Researcher: The target is the core-binding domain of the tyrosine recombinase XerC from Listeria monocytogenes serotype 4b.

Target sequence: IQEGKLEQQFFDYLHSERNYSVNTSTAYENDLLDFRRFLNEQAITTYQQVTFLDVRIYLTELKQKSFSRTTVARKISSLRSFYTFLL

Starting minibinder: LSELRKEFKAAVAIAKKSDNKPIVSVILFLFAFVLDNPEVVPDPDFKIDSSKAPAAREALFSGKSKEAASLLKEMGLSSEDVDNFVELGKLIQ

Co-folded model of the target and the binder:
């Protein structure tokens, strides 16, 4: 992923437009970077290339790990927020 | 639950104005994930019958709006939530 400007725009959006707490914003930022790690492993270079099938694979991977329900829910919420921002 | 529903409503309103069908498809999937995984909603009163969730999701992505609506209602979703899911399913066609 070579979209650092887009990522920074989203991070700024979280702080200025949504008034999320520092803890929520930091968690969403870390969640997006984990998704970026996954996309890099898939050789996906832009967030626009991502399909719902790619997201399904990512979420299946998350469910197979030992994450709490709360952590999985947060990771999903961060992706919903990010992709709504991209519209 | 009310925060998630507000988020869903806002996302649908924005999606109606967008031509970016691949991103709308990702958004539809991210909200529909709850249908298979209701435990990720932090509201103990949010209960649905997930047995039809795969069929409902497939119908949404295939543009089978009447089938999707029927399945989502059978699962126990409110009329508003059903309408919003169906709207997203239509937008990605």
């Amino acid at each position: 992923i070579q979209e650092g400007k887009l990522e920074q725009q989203f991070f700024d959006y979280l702080h200025s437009e949504r008034n999320y707490s520092v803890n929520t914003s930091t968690a969403y930022e870390n969640d997006l970077l984990d998704f970026r790690r996954f996309l890099n492993e898939q050789a996906i270079t832009t967030y626009q290339q991502v399909t719902f099938l790619d997201v399904r694979i990512y979420l299946t991977e998350l469910k197979q790990k030992s994450f709490s329900r709360t952590t999985v829910a947060r990771k999903i919420s961060s992706l919903r927020s990010f992709y709504t921002f991209l519209l | 639950l009310s925060e998630l529903r507000k988020e869903f409503k806002a996302a649908v309103a924005i999606a109606k104005k967008s031509d970016n069908k691949p991103i709308v498809s990702v958004i539809l999937f991210l909200f529909a994930f709850v249908l298979d995984n209701p435990e990720v909603v932090p509201d103990p009163d949010f209960k649905i019958d997930s047995s039809k969730a795969p069929a409902a999701r497939e119908a949404l992505f295939s543009g089978k709006s009447k089938e999707a609506a029927s399945l989502l209602k059978e699962m126990g979703l409110s009329s508003e939530d059903v309408d919003n899911f169906v709207e997203l399913g239509k937008l990605i066609q």

Nothing here is measured; all structures and effects on binding are a model's predictions.

The binder's F61, in helix 3, rests against target F52. Should we expect F61→M to improve the design?

Modeller: No, expect no meaningful change, so the starting design remains the current lead. Methionine also meets target F52, suggesting that this contact doesn't require an aromatic ring.

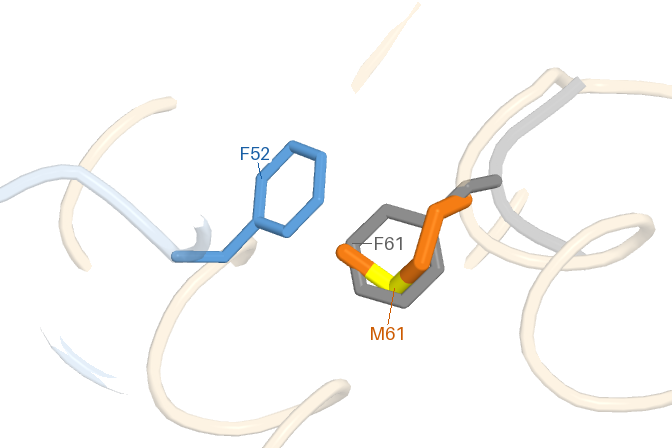
F61→M beside target F52, with the old side chain gray, the new one orange and target residues blue. Throughout, dashed lines are the polar contacts of just the one model drawn; the text counts only contacts that most of the models share.

Researcher: Binder L4, in helix 1, grazes target R80, while F29, in helix 2, contacts target F52, V55, R56 and L59. Could L4→Y/F29→A cost the binder some grip?

Modeller: No, the predicted grip tightens, and this becomes the current lead. Y4 lies against target R80, and A29 retains target F52 and V55. Binder S25 and F33 gain target F52 and V72 respectively, and binder L30 gains a backbone hydrogen bond to target R80. Removing the ring may let helix 2 settle closer, but either substitution could be responsible.

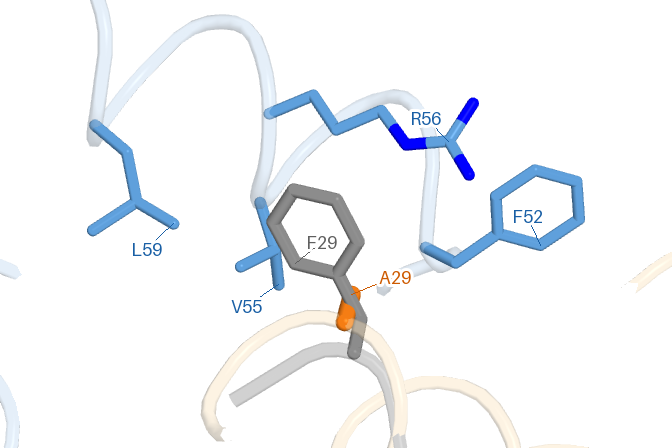
F29→A with target F52, V55, R56 and L59.

Researcher: Binder A11, in helix 1, just reaches target T84, and loop residue N20 brushes target Q48 and L87. Does A11→F/N20→F improve binding, or is it a liability?

Modeller: It's predicted to be a serious liability. F11 contacts target L87, which F20 only skims. Binder E39 gains a backbone hydrogen bond to target R69, but binder I27 loses target L87 and binder L30 loses its backbone bond. The added bulk may displace helix 2.

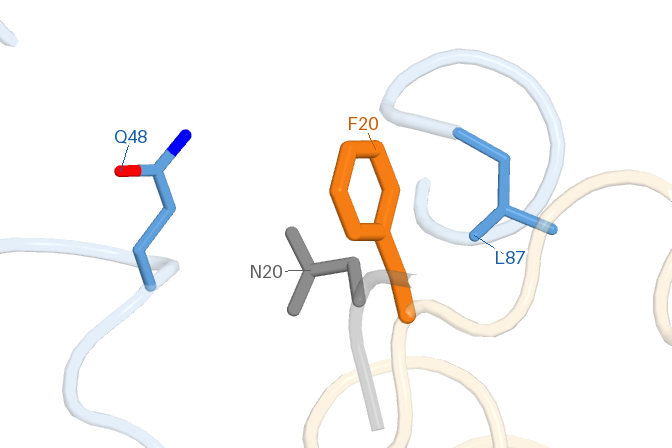
N20→F with target Q48 and L87.

Researcher: Binder E7, in helix 1, lies against target R80 and forms a salt bridge with it. Would E7→W give the target a stronger partner than the current lead?

Modeller: No, a weaker one is expected. Tryptophan reaches target R18, S81 and T84, but the salt bridge disappears and binder F33 loses target V72. The new contacts apparently don't repay the loss of the charge pair.

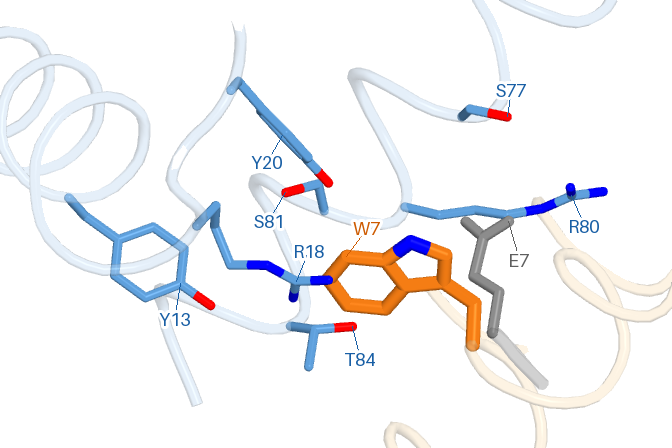
E7→W amid target residues including R18, R80, S81 and T84.

Researcher: Binder N20 sits at the fringe of target Q48 and L87, and V34, in helix 2, grazes target R80. True or false: the N20→V/V34→E variant binds less tightly than the current lead.

Modeller: True, as modelled. V20 has no stable target contact, while E34 meets target I76 and forms a salt bridge with R80. However, binder L30 loses its backbone bond to that arginine, and binder S25 and V26 lose target F52 and T51. The new bridge may disturb existing packing, though removing the asparagine could also matter.

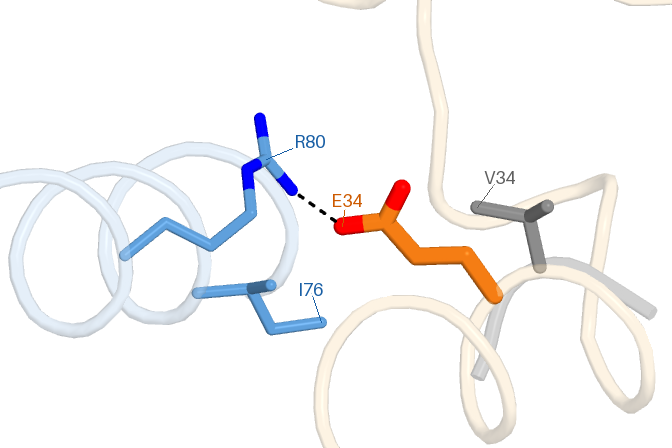
V34→E with target I76 and R80.

Researcher: Binder loop residue S18 brushes target L87, and R57, in helix 3, rests against the like-charged target R56. With S18→I/R57→W, is binding increased, decreased or unchanged?

Modeller: Sharply decreased, in the prediction. I18 still only skims target L87, and W57 makes scant contact with target F52 and R56. Binder E7, S25 and V26 each lose some packing. Any relief of charge repulsion seems outweighed by a poorer fit.

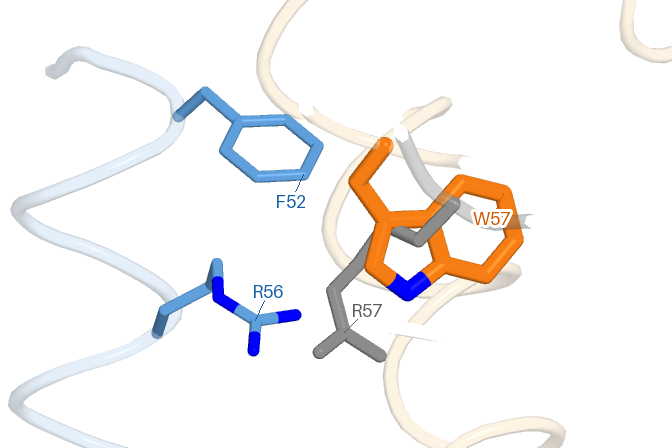
R57→W with target F52 and R56.

Researcher: In the binder's loops, S18 grazes target L87, and N37 touches and hydrogen-bonds to target K63. If we introduce S18→D/N37→Q, should we expect an improvement?

Modeller: No, expect a decline. D18 now sits against target L87, a hydrophobic neighbor ill suited to a charge. Q37 touches target K63 without the hydrogen bond, and binder L30 loses its backbone bond. Either substitution could account for the decline.

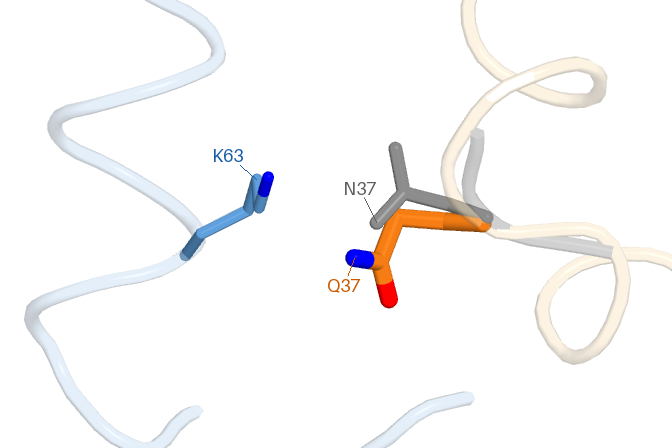
N37→Q with target K63.

Researcher: Binder P22, early in helix 2, has no consistent contact with the target. Could P22→A loosen the binder's grip?

Modeller: No, the computed grip stays about the same, and the current lead stands. Alanine makes no lasting contact either, which probably explains the indifference.

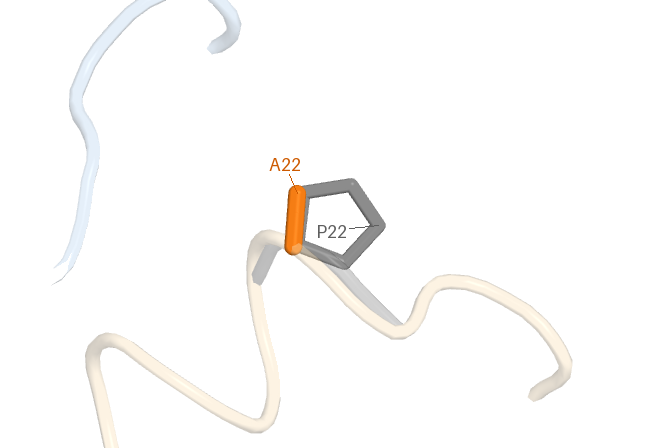
P22→A, with no target residue near enough to show.

Researcher: Binder A11 lightly touches target T84, and F31, in helix 2, leans on target R80. Does A11→L/F31→Y help binding, or is it a liability?

Modeller: It's a predicted liability. L11 packs against target T84 and Y31 keeps target R80, but that arginine loses its packing with binder E7 and its backbone bond with binder L30. Extra bulk at either position may unsettle this cluster.

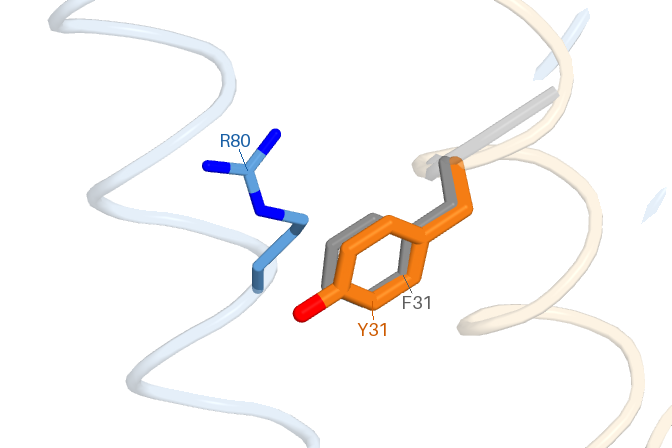
F31→Y with target R80.

Researcher: Binder L30, in helix 2, nestles among target V55, L59, I76, L79 and R80, with that backbone bond to R80. Binder N37 touches and hydrogen-bonds to target K63. Would L30→M/N37→Q make a stronger partner?

Modeller: No, a far weaker one is predicted. M30 gains target Y83 but gives up L59, I76 and the backbone bond. Q37 keeps only the hydrogen bond to target K63, and binder F33 loses target V72. Branched leucine may fill this hydrophobic patch better, although the two substitutions' effects can't be separated.

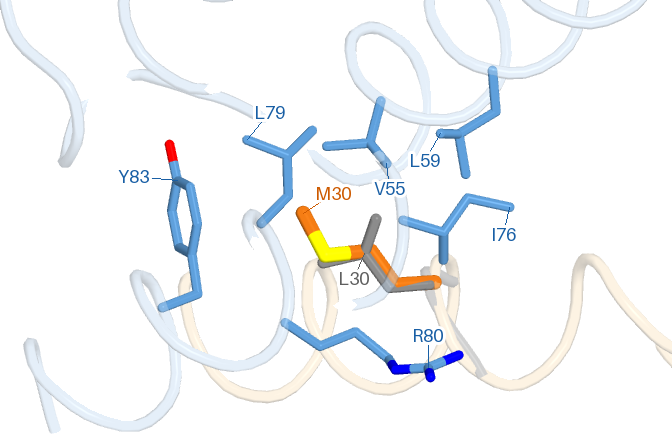
L30→M among target V55, L59, I76, L79, R80 and Y83.

Researcher: Binder S18 skims target L87, and loop residue V40 contacts target A73. True or false: S18→F/V40→W binds less tightly than the current lead.

Modeller: True, much less tightly in the model. F18 finds no stable contact, W40 trades target A73 for K63, R69 and V72, and binder S25 loses target F52. One or both loops may accommodate a large ring poorly.

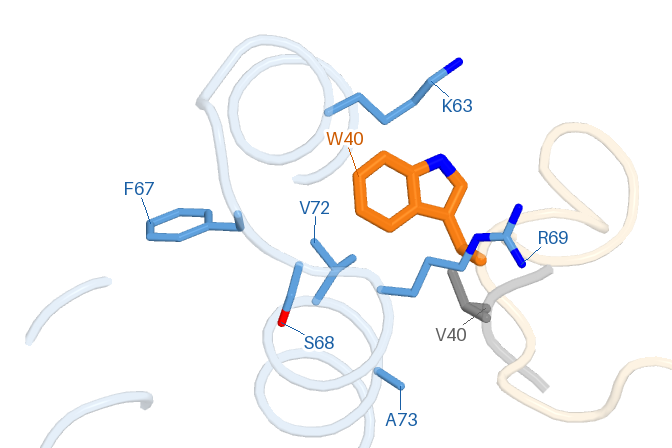
V40→W near target residues including K63, R69, V72 and A73.

Researcher: Staying with binder V40, which rests on target A73, how would you classify binding with V40→L: increased, decreased or unchanged?

Modeller: Increased, by prediction, so V40→L joins L4→Y/F29→A in the current lead. L40 contacts target V72 instead of A73. Binder I23 and L30 gain target Q48 and Y83, while binder S25 and F33 lose target F52 and V72. A somewhat longer aliphatic side chain probably reaches this nonpolar spot without crowding it.

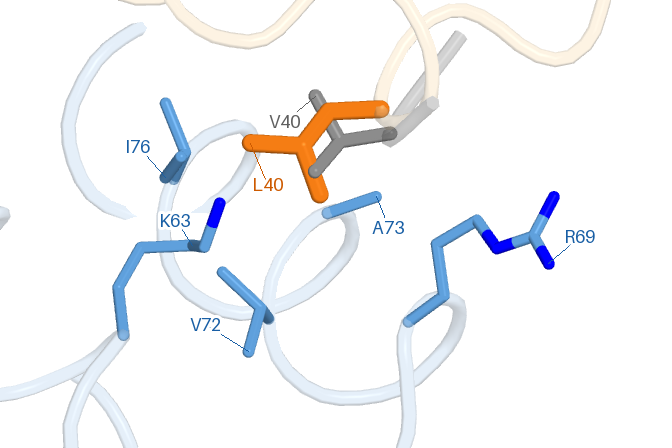
V40→L with target K63, R69, V72, A73 and I76.

Researcher: In the binder's helix 2, S25 grazes target F52, and V26 sits among target V50, T51, V55 and Y83. Should we expect S25→M/V26→H to improve things?

Modeller: No, expect a steep decline. M25 has no steady partner. H26 hydrogen-bonds to the backbone of target V50 but loses V55, and binder I23 and F33 lose target Q48 and K63. A polar ring probably suits this largely hydrophobic site less well than valine, though methionine may contribute.

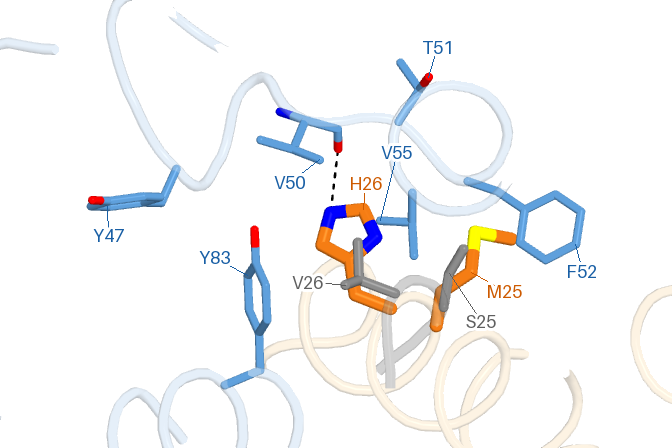
S25→M/V26→H with target Y47, V50, T51, F52, V55 and Y83.

Researcher: Could S25→F alone, replacing the binder serine at the edge of target F52, cost some grip?

Modeller: Yes, the modelled grip loosens. F25 only brushes target V50, T51 and F52. Some contacts appear elsewhere, but binder V26, L30 and F33 lose target V55, L59 and K63 respectively. The ring may nudge helix 2 out of position.

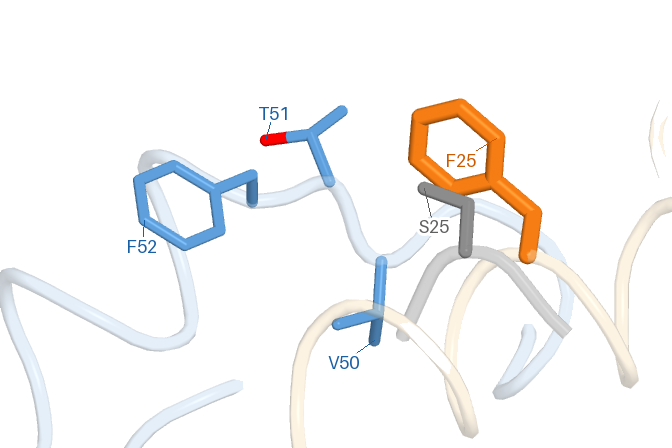
S25→F with target V50, T51 and F52.

Researcher: Binder L1, at the chain's start, has no regular target contact, and F61 rests against target F52. Is L1→E/F61→L an improvement or a liability?

Modeller: It improves predicted binding, and both substitutions enter the current lead. E1 makes no stable contact, while L61 keeps target F52. Binder L28 and R57 now also meet that ring, and binder D36 forms a salt bridge with target R56, although binder L30 loses target L59. The smaller leucine may let its neighbors close in, but an indirect effect of E1 remains possible.

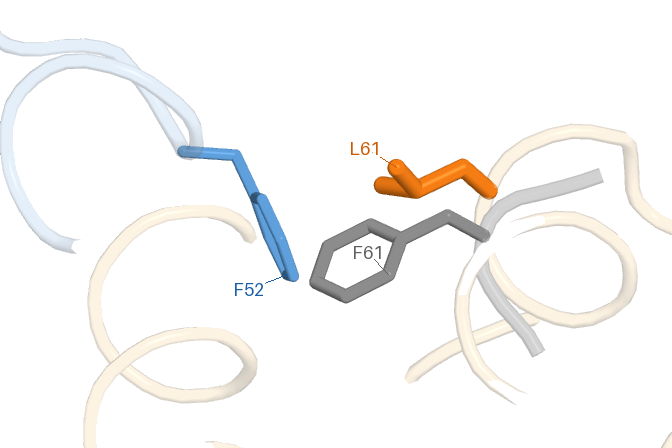
F61→L with target F52.

Researcher: Binder I14, in helix 1, contacts target T84 and L87, and R57 lies against target F52 and R56. Would I14→E/R57→K give the target a stronger partner?

Modeller: No, a roughly equivalent one is expected, so the current lead stays. E14 keeps both contacts, perhaps through its nonpolar stem. K57 loses the packing yet remains near the positive target R56, and binder D36 loses its salt bridge. The contacts don't explain why this costs so little.

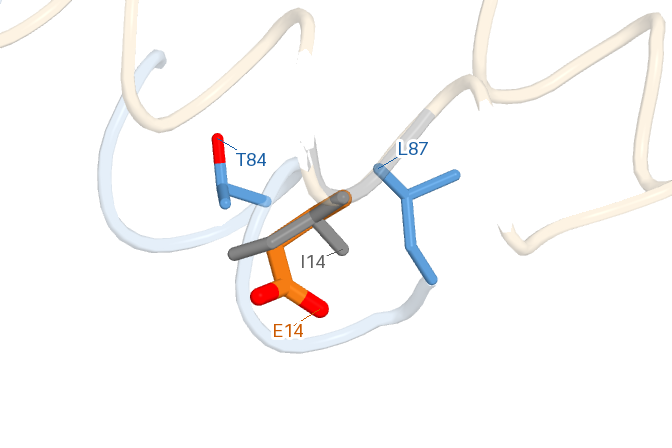
I14→E with target T84 and L87.

Researcher: Which design comes out best overall?

Modeller: The one carrying L1→E/L4→Y/F29→A/V40→L/F61→L. It is predicted to be far better than the start, with a confidently modelled interface.

Its sequence: ESEYRKEFKAAVAIAKKSDNKPIVSVILALFAFVLDNPELVPDPDFKIDSSKAPAAREALLSGKSKEAASLLKEMGLSSEDVDNFVELGKLIQ

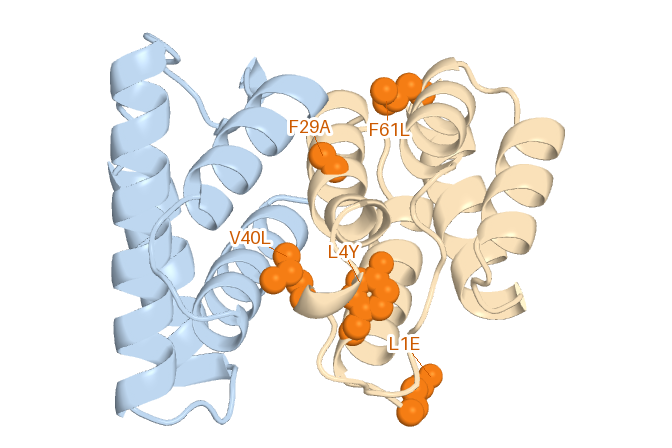
The whole final complex, with the target pale blue, the binder pale orange and side chains that differ from the start as orange spheres.

Researcher: What does this target want from a binder?

Modeller: The predictions favor a closely seated, hydrophobic helix 2. Binder I23, V26, I27, L30 and F33 cover a target surface that includes V55, L59, I76, L79, Y83 and L87. Leucine is favored at binder position 40, beside target V72. Alanine at 29 and leucine at 61 appear to suit target F52, though each gain comes paired with another substitution.

The target's positive residues call for acidic or polar partners: binder E7 for R80, D36 for R56, and N37 and E39 for K63. The binder's aromatic Y4 and F31 also lie against target R80.

The predictions disfavor trading binder E7's salt bridge for bulk, or putting a ring at position 25. On evidence from paired substitutions only, they also favor keeping binder 11 and 18 small and leaving N20, V26, L30 and N37 alone. A new contact tends not to pay when it disturbs the seating of helix 2 or the cluster around target R80.